# Helical contacts between a minibinder and ribonuclease D

The starting design was a helical minibinder of 75 residues, set against ribonuclease D from Verrucomicrobiota.

Target sequence, possibly a single domain: MSSPVLVRTSDDLAALLGRSDGSDICAIDTEADSLHRYRESLCLVQFSCSGENVLIDPLEIENLAPLGSFLEGRTVWMHGADYDMTMLRRTFGVLPPAVYDTQIGARLLGVRRFGLADLVELYFGVVLSKSSQKADWGKRPLSPKMMEYALNDVHFLLPMGEKISAELQSKGRYEWFLESCEAARIKVLERDETRGDPWRIQGSGRLDRCGLNFLKALWEWRDAEARHGIVRPSWW

Starting binder: SLEEPYRKLLEMLEDKDQRKRLEGLRPLMDDGASPEEMIETIEELIEMVEYSRDESEELKEKVIKILREMIKMLQ

Predicted structure:
């Protein structure tokens, strides 16, 4: 019985994560709806684990929290991980304990063309299609073509990570890779810790509790005005 | 502010990797990250564009010019 390629329910998510529980490593890519909002919201997660490549639809899933808990115990491969880590941190409030970036690894090997499509061609001889570059990833339903393109973004990450790791080890650069990945992860955590309070601005660490509370209230008011912009209908 | 050049670049860039790196700048701008951190992100994007096979040299020159203007605004 085939499992769904597109996970849209909490039950299907739980089943996916249950099948994946035996592995300490997975791969993640994300898409956000940046075309139609002033602030990006996570609208697709590409997930690879134990030979499965799956799309997870956070817009449809009632309880996404189990994904955050799953990732928190694991090493996660990504490509260009800063953005994906930012989206995961904003969505779940946590990051995986280790995030390995195929882009960082490729750059430490001296590869000049370190985009995902270029690396996939380099390591596997596969030319990825470019036809969905400006797609509206918040649109539903996802077309079969869009799903194919999204799955390609994660399909190669784990086997690519193996090849990159082996090359880094053979060149004596693997510890540098680990340090660089951890530095990138800490950088996101440091930003997110201060930006977990989005009202904090440069220099606000010198304010007392009353000053910080005022800045927080002002930011929250401005953010609410920006998100809605128009008189809201009656609530409840 | 960086808003106008950011939005112009989003319209100009078609490569998914380049767009994703540019979109990584958005949370930095929104949350007031240090200029140094934003410059690092922009410099990485310049490198990606410079070595891209998928863009014309004319487009590369236009994009890199905007990115360097953004660096100047941060300095």
């Amino acid at each position: 019985m085939s499992s769904p390629v597109l996970v849209r329910t909490s039950d299907d998510l739980a089943a996916l994560l249950g099948r994946s529980d035996g592995s300490d490593i997975c791969a993640i890519d994300t898409e956000a709806d940046s075309l139609h909002r002033y602030r990006e919201s996570l609208c697709l997660v590409q997930f690879s684990c134990s030979g499965e490549n799956v799309l997870i639809d956070p817009l449809e899933i009632e309880n996404l929290a189990p994904l955050g808990s799953f990732l928190e115990g694991r090493t996660v491969w990504m490509h260009g991980a800063d953005y994906d880590m930012t989206m995961l941190r904003r969505t779940f409030g946590v990051l995986p304990p280790a995030v390995y970036d195929t882009q960082i690894g490729a750059r430490l090997l001296g590869v000049r063309r370190f985009g995902l499509a270029d690396l996939v061609e380099l390591y596997f001889g596969v030319v990825l299609s470019k036809s969905s570059q400006k797609a509206d990833w918040g649109k539903r339903p996802l077309s079969p073509k869009m799903m194919e393109y999204a799955l390609n973004d994660v399909h190669f990450l784990l086997p690519m990570g193996e090849k990159i790791s082996a090359e880094l080890q053979s060149k004596g650069r693997y510890e540098w890779f680990l340090e660089s990945c951890e530095a990138a992860r800490i950088k996101v955590l440091e930003r997110d810790e201060t930006r977990g309070d989005p009202w904090r601005i440069q220099g606000s660490g010198r304010l007392d509790r009353c000053g910080l509370n005022f800045l927080k209230a002002l930011w929250e008011w401005r953010d609410a005005e920006a998100r809605h912009g128009i008189v809201r209908p009656s609530w409840w | 502010s960086l808003e106008e050049p950011y939005r112009k670049l989003l319209e100009m860039l078609e490569d998914k990797d380049q767009r994703k790196r540019l979109e990584g700048l958005r949370p930095l701008m929104d949350d007031g990250a240090s200029p140094e951190e934003m410059i690092e992100t922009i410099e990485e994007l310049i490198e990606m564009v410079e070595y891209s096979r998928d863009e014309s040299e004319e487009l590369k020159e236009k994009v890199i010019k905007i990115l360097r203007e953004m660096i100047k605004m941060l300095q």

The binder's helix 2 pointed K16 and K20 into an acidic patch formed by target D29, E31, D84 and D153. The end of helix 1 and the following loop met target Q133 and K134, while helix 3 lay along target R107, F114 and K187.

All structures and changes in binding described here were computed, and none was checked by experiment. Each candidate carried edits to the binder and was compared with the reference, the best design up to that point.

## The first loop and its neighbours

The first candidate was E14->A/E37->M. E14 had hydrogen-bonded through the backbone with target Q133, and E37 had formed a salt bridge with target R191. The pair was predicted to weaken binding greatly, and no reliable pose emerged. Methionine cannot pair with arginine as a carboxylate does, which may explain part of the loss.

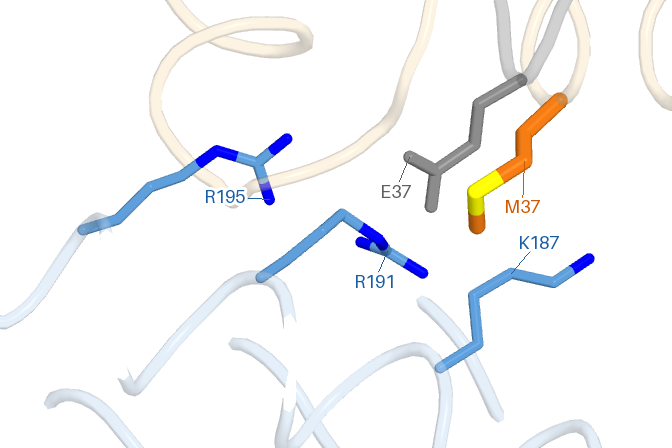
E37->M overlaid on the reference pose near target K187, R191 and R195, with the old side chain gray, the new one orange and target residues blue. These views use one predicted model apiece and draw its polar contacts as dashes; the discussion ignores those that don't recur across predictions.

E11->L/E14->V replaced the glutamates that made backbone hydrogen bonds with target K134 and Q133. Predicted binding fell sharply, leaving the binder's placement uncertain. Backbone bonds need no particular side chain, so the contacts did not explain this, although greasy groups may suit this polar edge poorly.

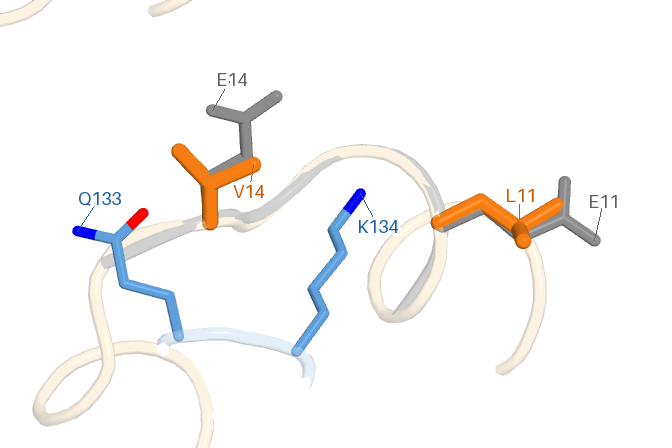
E11->L/E14->V overlaid on the reference pose beside target Q133 and K134.

In L13->Q/K16->N, the leucine had only grazed target K134, whereas the lysine had bridged to target E31 and D153. This candidate was predicted to bind far more weakly and had no dependable pose. Asparagine, short and neutral, probably could not replace lysine among those carboxylates.

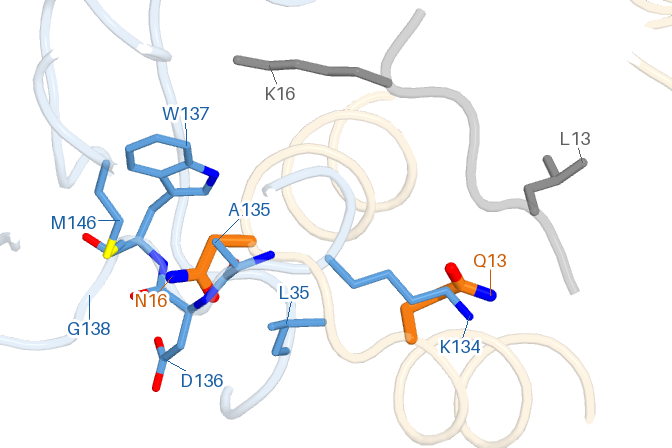
L13->Q/K16->N overlaid on the reference pose near target K134, D136 and W137.

E14->D/G24->Y shortened the acid bonded to target Q133 and added a ring where glycine had scarcely reached target Y83. The edits were predicted to strengthen binding, and the candidate became the reference. D14 hydrogen-bonded to target S132 and the Q133 backbone, while Y24 lay against target D82 and Y83 and hydrogen-bonded to R191. Binder R21 also gained a salt bridge to target D82, K20 bonded to the backbone of target H79, and R19 lost its like-charge clash with target K134. Filling the space over glycine plausibly helped, though neither edit was tested alone.

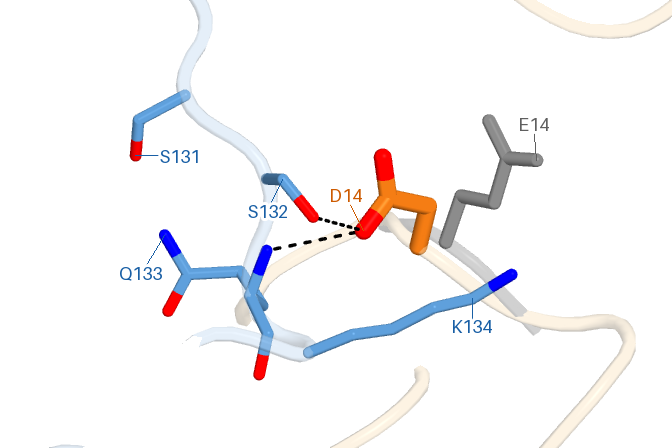
E14->D beside target S131, S132, Q133 and K134.

## Helix 2 and the acidic patch

K16->N/R26->D removed a lysine now paired with target D29, E31 and D153, along with an arginine that merely brushed target E40. A large weakening was predicted, with no trustworthy pose. Both candidates containing N16 had now fared badly, suggesting a need for the positive charge.

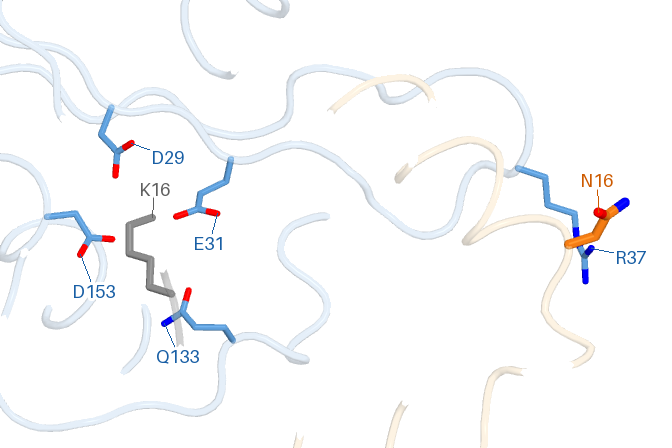
K16->N overlaid on the reference pose near target D29, E31 and D153.

K16->E/E23->I/D31->P reversed that same charge. It also replaced E23, which rested on target Y83 close to the like charge of target E40, and D31, which touched target R191. Binding was predicted to be much weaker, and the binder could not be placed with confidence. Glutamate would likely be repelled by the acidic patch, and proline may have disturbed the helix.

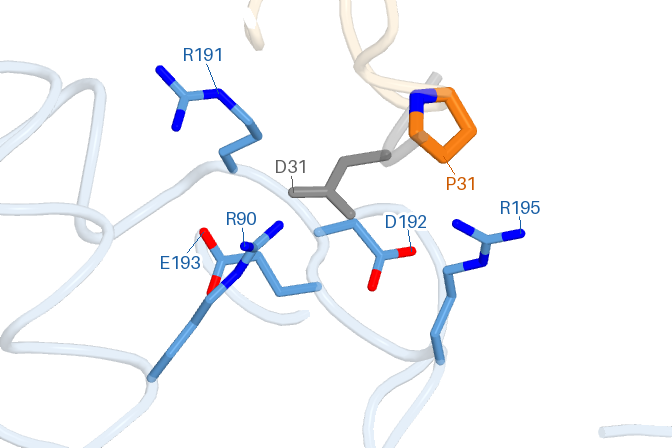
D31->P overlaid on the reference pose near target R90, R191 and E193.

R19->Q/E23->V changed the same glutamate, together with an arginine that had leaned on target Q133 and K134 and bonded to the Q133 backbone. Predicted affinity dropped steeply, without a settled pose. Glutamine may have lacked arginine's reach, and valine is a poor helix former.

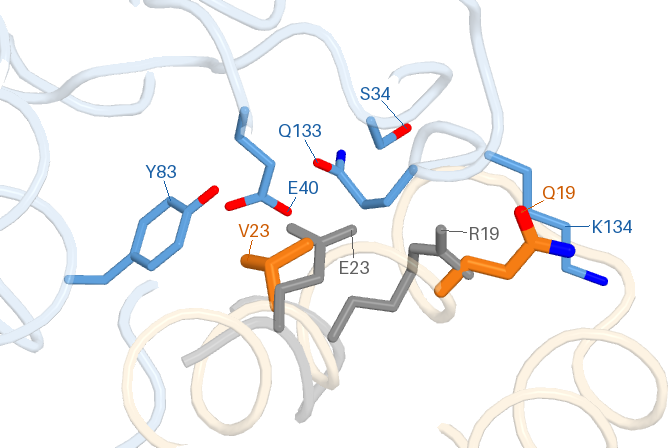
R19->Q/E23->V overlaid on the reference pose near target E40, Y83, Q133 and K134.

Next came D17->I/K20->Y. D17 had nestled against target G115 and L116, bonding to the L116 backbone, and K20 had formed salt bridges with target D29 and D84. The combination was predicted to weaken binding severely and gave no credible pose. Isoleucine cannot accept that hydrogen bond and tyrosine lacks the charge, so either could have been responsible.

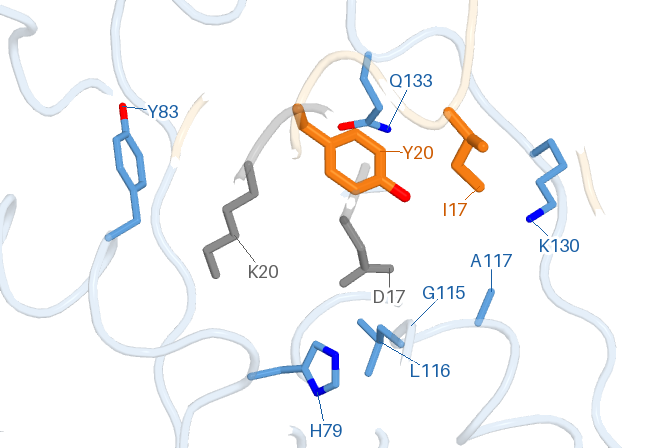
D17->I/K20->Y overlaid on the reference pose near target H79, Y83, G115 and L116.

L13->Y/D31->N altered light contacts with target K134 and R191, respectively. Much weaker binding was predicted, and the pose was unresolved. The old contacts offered little explanation for so large an effect.

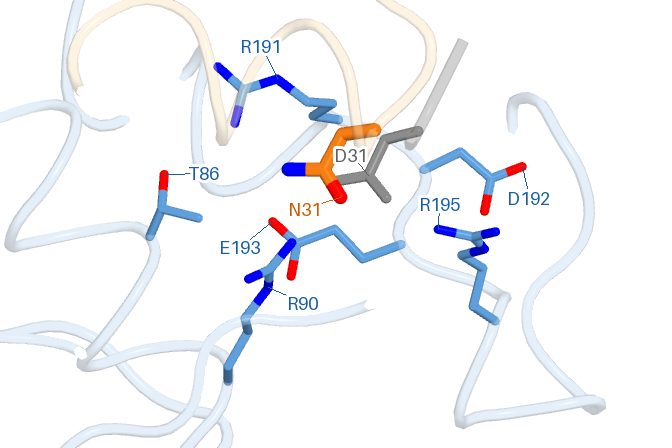
D31->N overlaid on the reference pose near target R90, R191 and D192.

## Helices 2 and 3 along the basic flank

Y24->H/E40->V exchanged the tyrosine spanning target D82, Y83 and R191, and a glutamate that only just met target K187. This was predicted to weaken binding, though less drastically. H24 stayed against target D82 and Y83 but lost the hydrogen bond to R191, perhaps because it was too short. V40 touched target K216, and binder E47 paired with target R227 while nearing the like charge of D223.

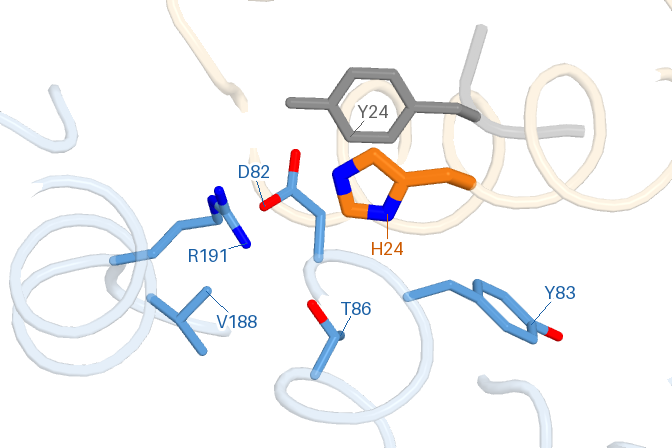
Y24->H among target D82, Y83, T86 and R191.

In R26->N/E37->Y, the arginine had been in marginal contact with target E40, while the glutamate had lain on target K187 and bridged to R191. The prediction was a heavy loss of affinity, with no reliable placement. As with methionine earlier, the missing charge at position 37 was a plausible cause.

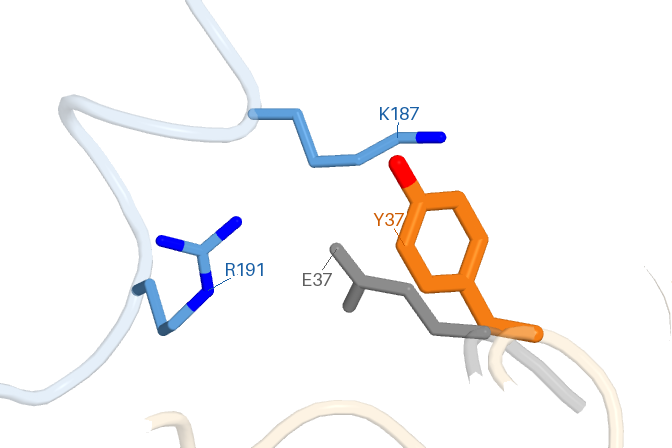
E37->Y overlaid on the reference pose beside target K187 and R191.

R19->V/R21->E/R53->Q removed arginines at separate sites. R19 had bonded to target Q133, R21 had paired with target D82, and R53 had bridged to target D118 and E121 despite the nearby positive R113. Binding was predicted to weaken greatly, and no pose was convincing. Setting an acid opposite target D82 probably compounded the lost salt bridges.

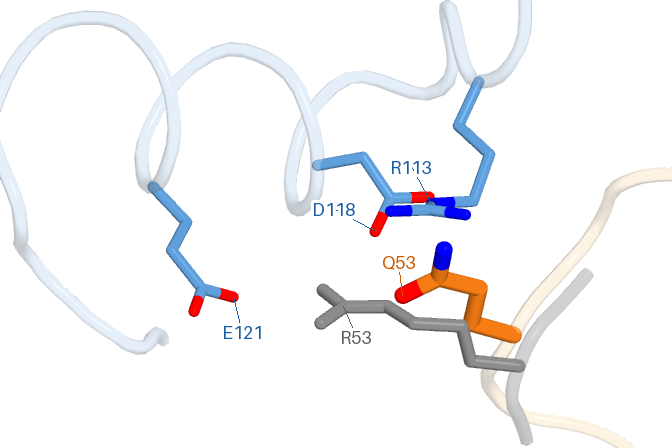
R53->Q overlaid on the reference pose near target R113, D118 and E121.

E37->G/R53->Q gave up the pairing with target R191 as well as that with target D118 and E121. Here too the predicted weakening was large and the pose doubtful. Both anchors may have mattered, and glycine could also have loosened helix 3.

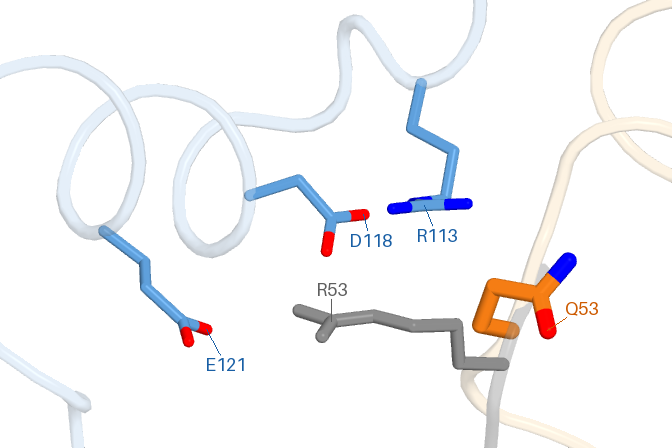
R53->Q overlaid on the reference pose, with target R113, D118 and E121 alongside.

## Around the rim

R21->K/D31->E kept both charges while altering the side chains that met target D82 and R191. Predicted binding was essentially unchanged, and the reference was retained. K21 preserved the salt bridge to target D82. The longer E31 paired with target R90 and R191 but approached acidic D192, and binder E44 lost its hydrogen bond to target Q103, so gains and losses may have cancelled.

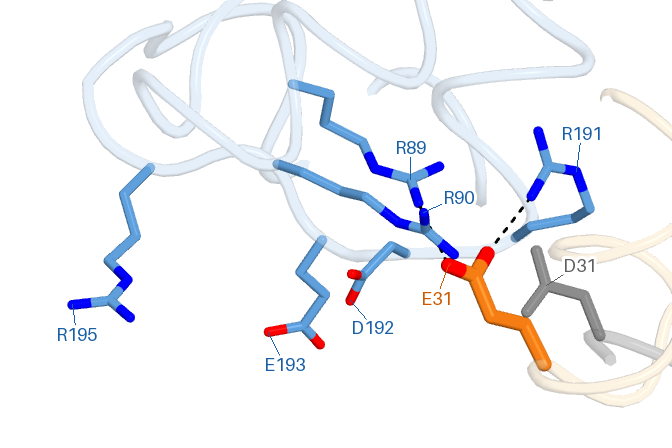
D31->E near target R90, R191, D192 and E193.

L28->M/M48->V/R53->E changed the residues resting on target R191 and F114 and reversed the charge that paired with target D118 and E121. The candidate was predicted to weaken binding substantially. M28 still met target R191, but V48 hardly reached target F114, and E53 traded its former partners for a salt bridge with target R113. Binder E44 also lost its hydrogen bond to target Q103. The new ion pair apparently could not make up for these losses.

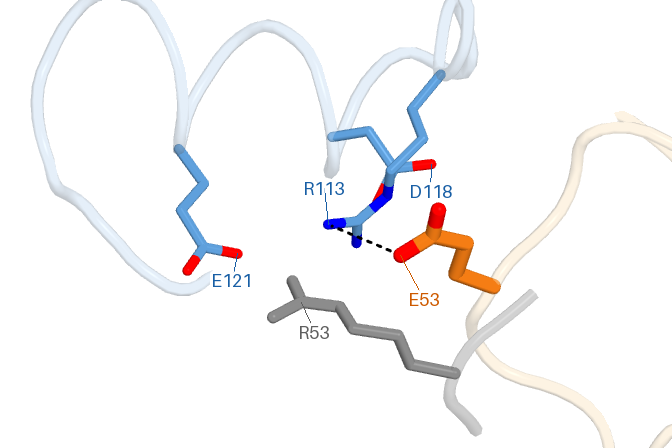
R53->E beside target R113, D118 and E121.

D14->E/D17->P replaced the aspartates bonded to target S132 and Q133, and to the L116 backbone. Computed binding was far weaker, with no dependable pose. Since the starting design had docked with E14, suspicion fell mainly on proline, which offers no carboxylate and constrains the backbone.

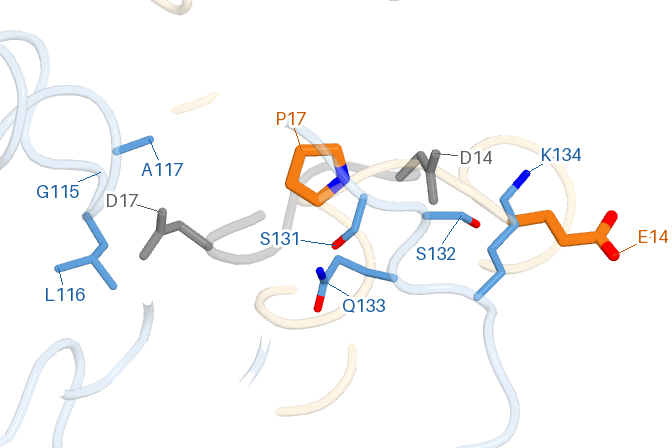
D14->E/D17->P overlaid on the reference pose near target G115, L116, S132 and Q133.

E23->G/P27->H/E44->T removed the acid near target E40, the proline against target T86, and a glutamate that bonded to target Q103 and paired with R107. Stronger binding was predicted, making this the new reference. G23 kept only a faint contact with target Y83. H27 hydrogen-bonded to target E40 and fitted against Y83, T86 and R90, while T44 bonded to target R107 and touched F114. Relief of repulsion and broader packing probably contributed, but the edits' shares could not be separated.

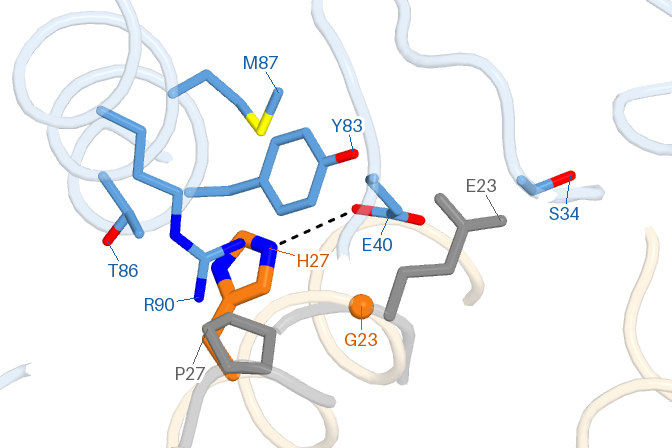
E23->G/P27->H near target E40, Y83, T86 and R90.

## The interface as a whole

The best design carried E14->D/E23->G/G24->Y/P27->H/E44->T. It had a confidently modelled interface and was predicted to bind far more strongly than the start.

Final binder: SLEEPYRKLLEMLDDKDQRKRLGYLRHLMDDGASPEEMIETIETLIEMVEYSRDESEELKEKVIKILREMIKMLQ

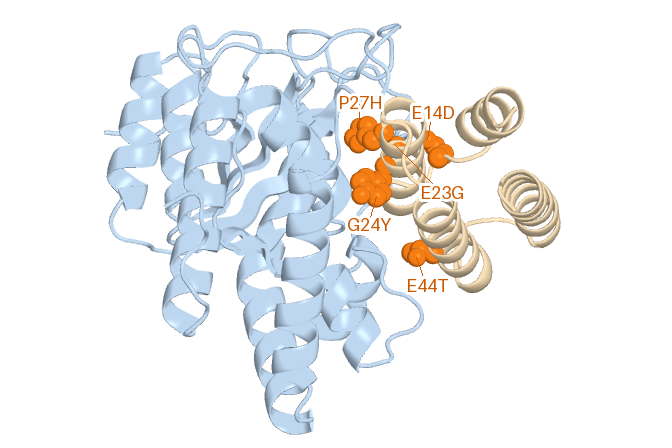
The final complex, with the target pale blue, the binder pale orange and side chains that differ from the start as orange spheres.

Because edits always came in groups, the preference at any one position remained an inference. The predictions favored long, positive side chains at binder positions 16 and 20 for the acidic patch, and arginine or lysine at 21 for target D82. They favored aspartate at 14 and 17 and arginine at 19 for hydrogen bonds to the target's loops. Around target Y83 they favored rings that also hydrogen-bond, tyrosine at 24 and histidine at 27, with glycine at 23.

Along helix 3 and beyond, the favored design kept acids at 37, 40 and 47 facing the target's basic flank, threonine at 44 and methionine at 48 against target F114, and arginine at 53 for target D118 and E121. The predictions argued against neutralizing or reversing the charges at 16, 20, 37 and 53, putting hydrophobic groups at 14 or 17, introducing proline at 17 or 31, and shortening the side chains at 24 and 48.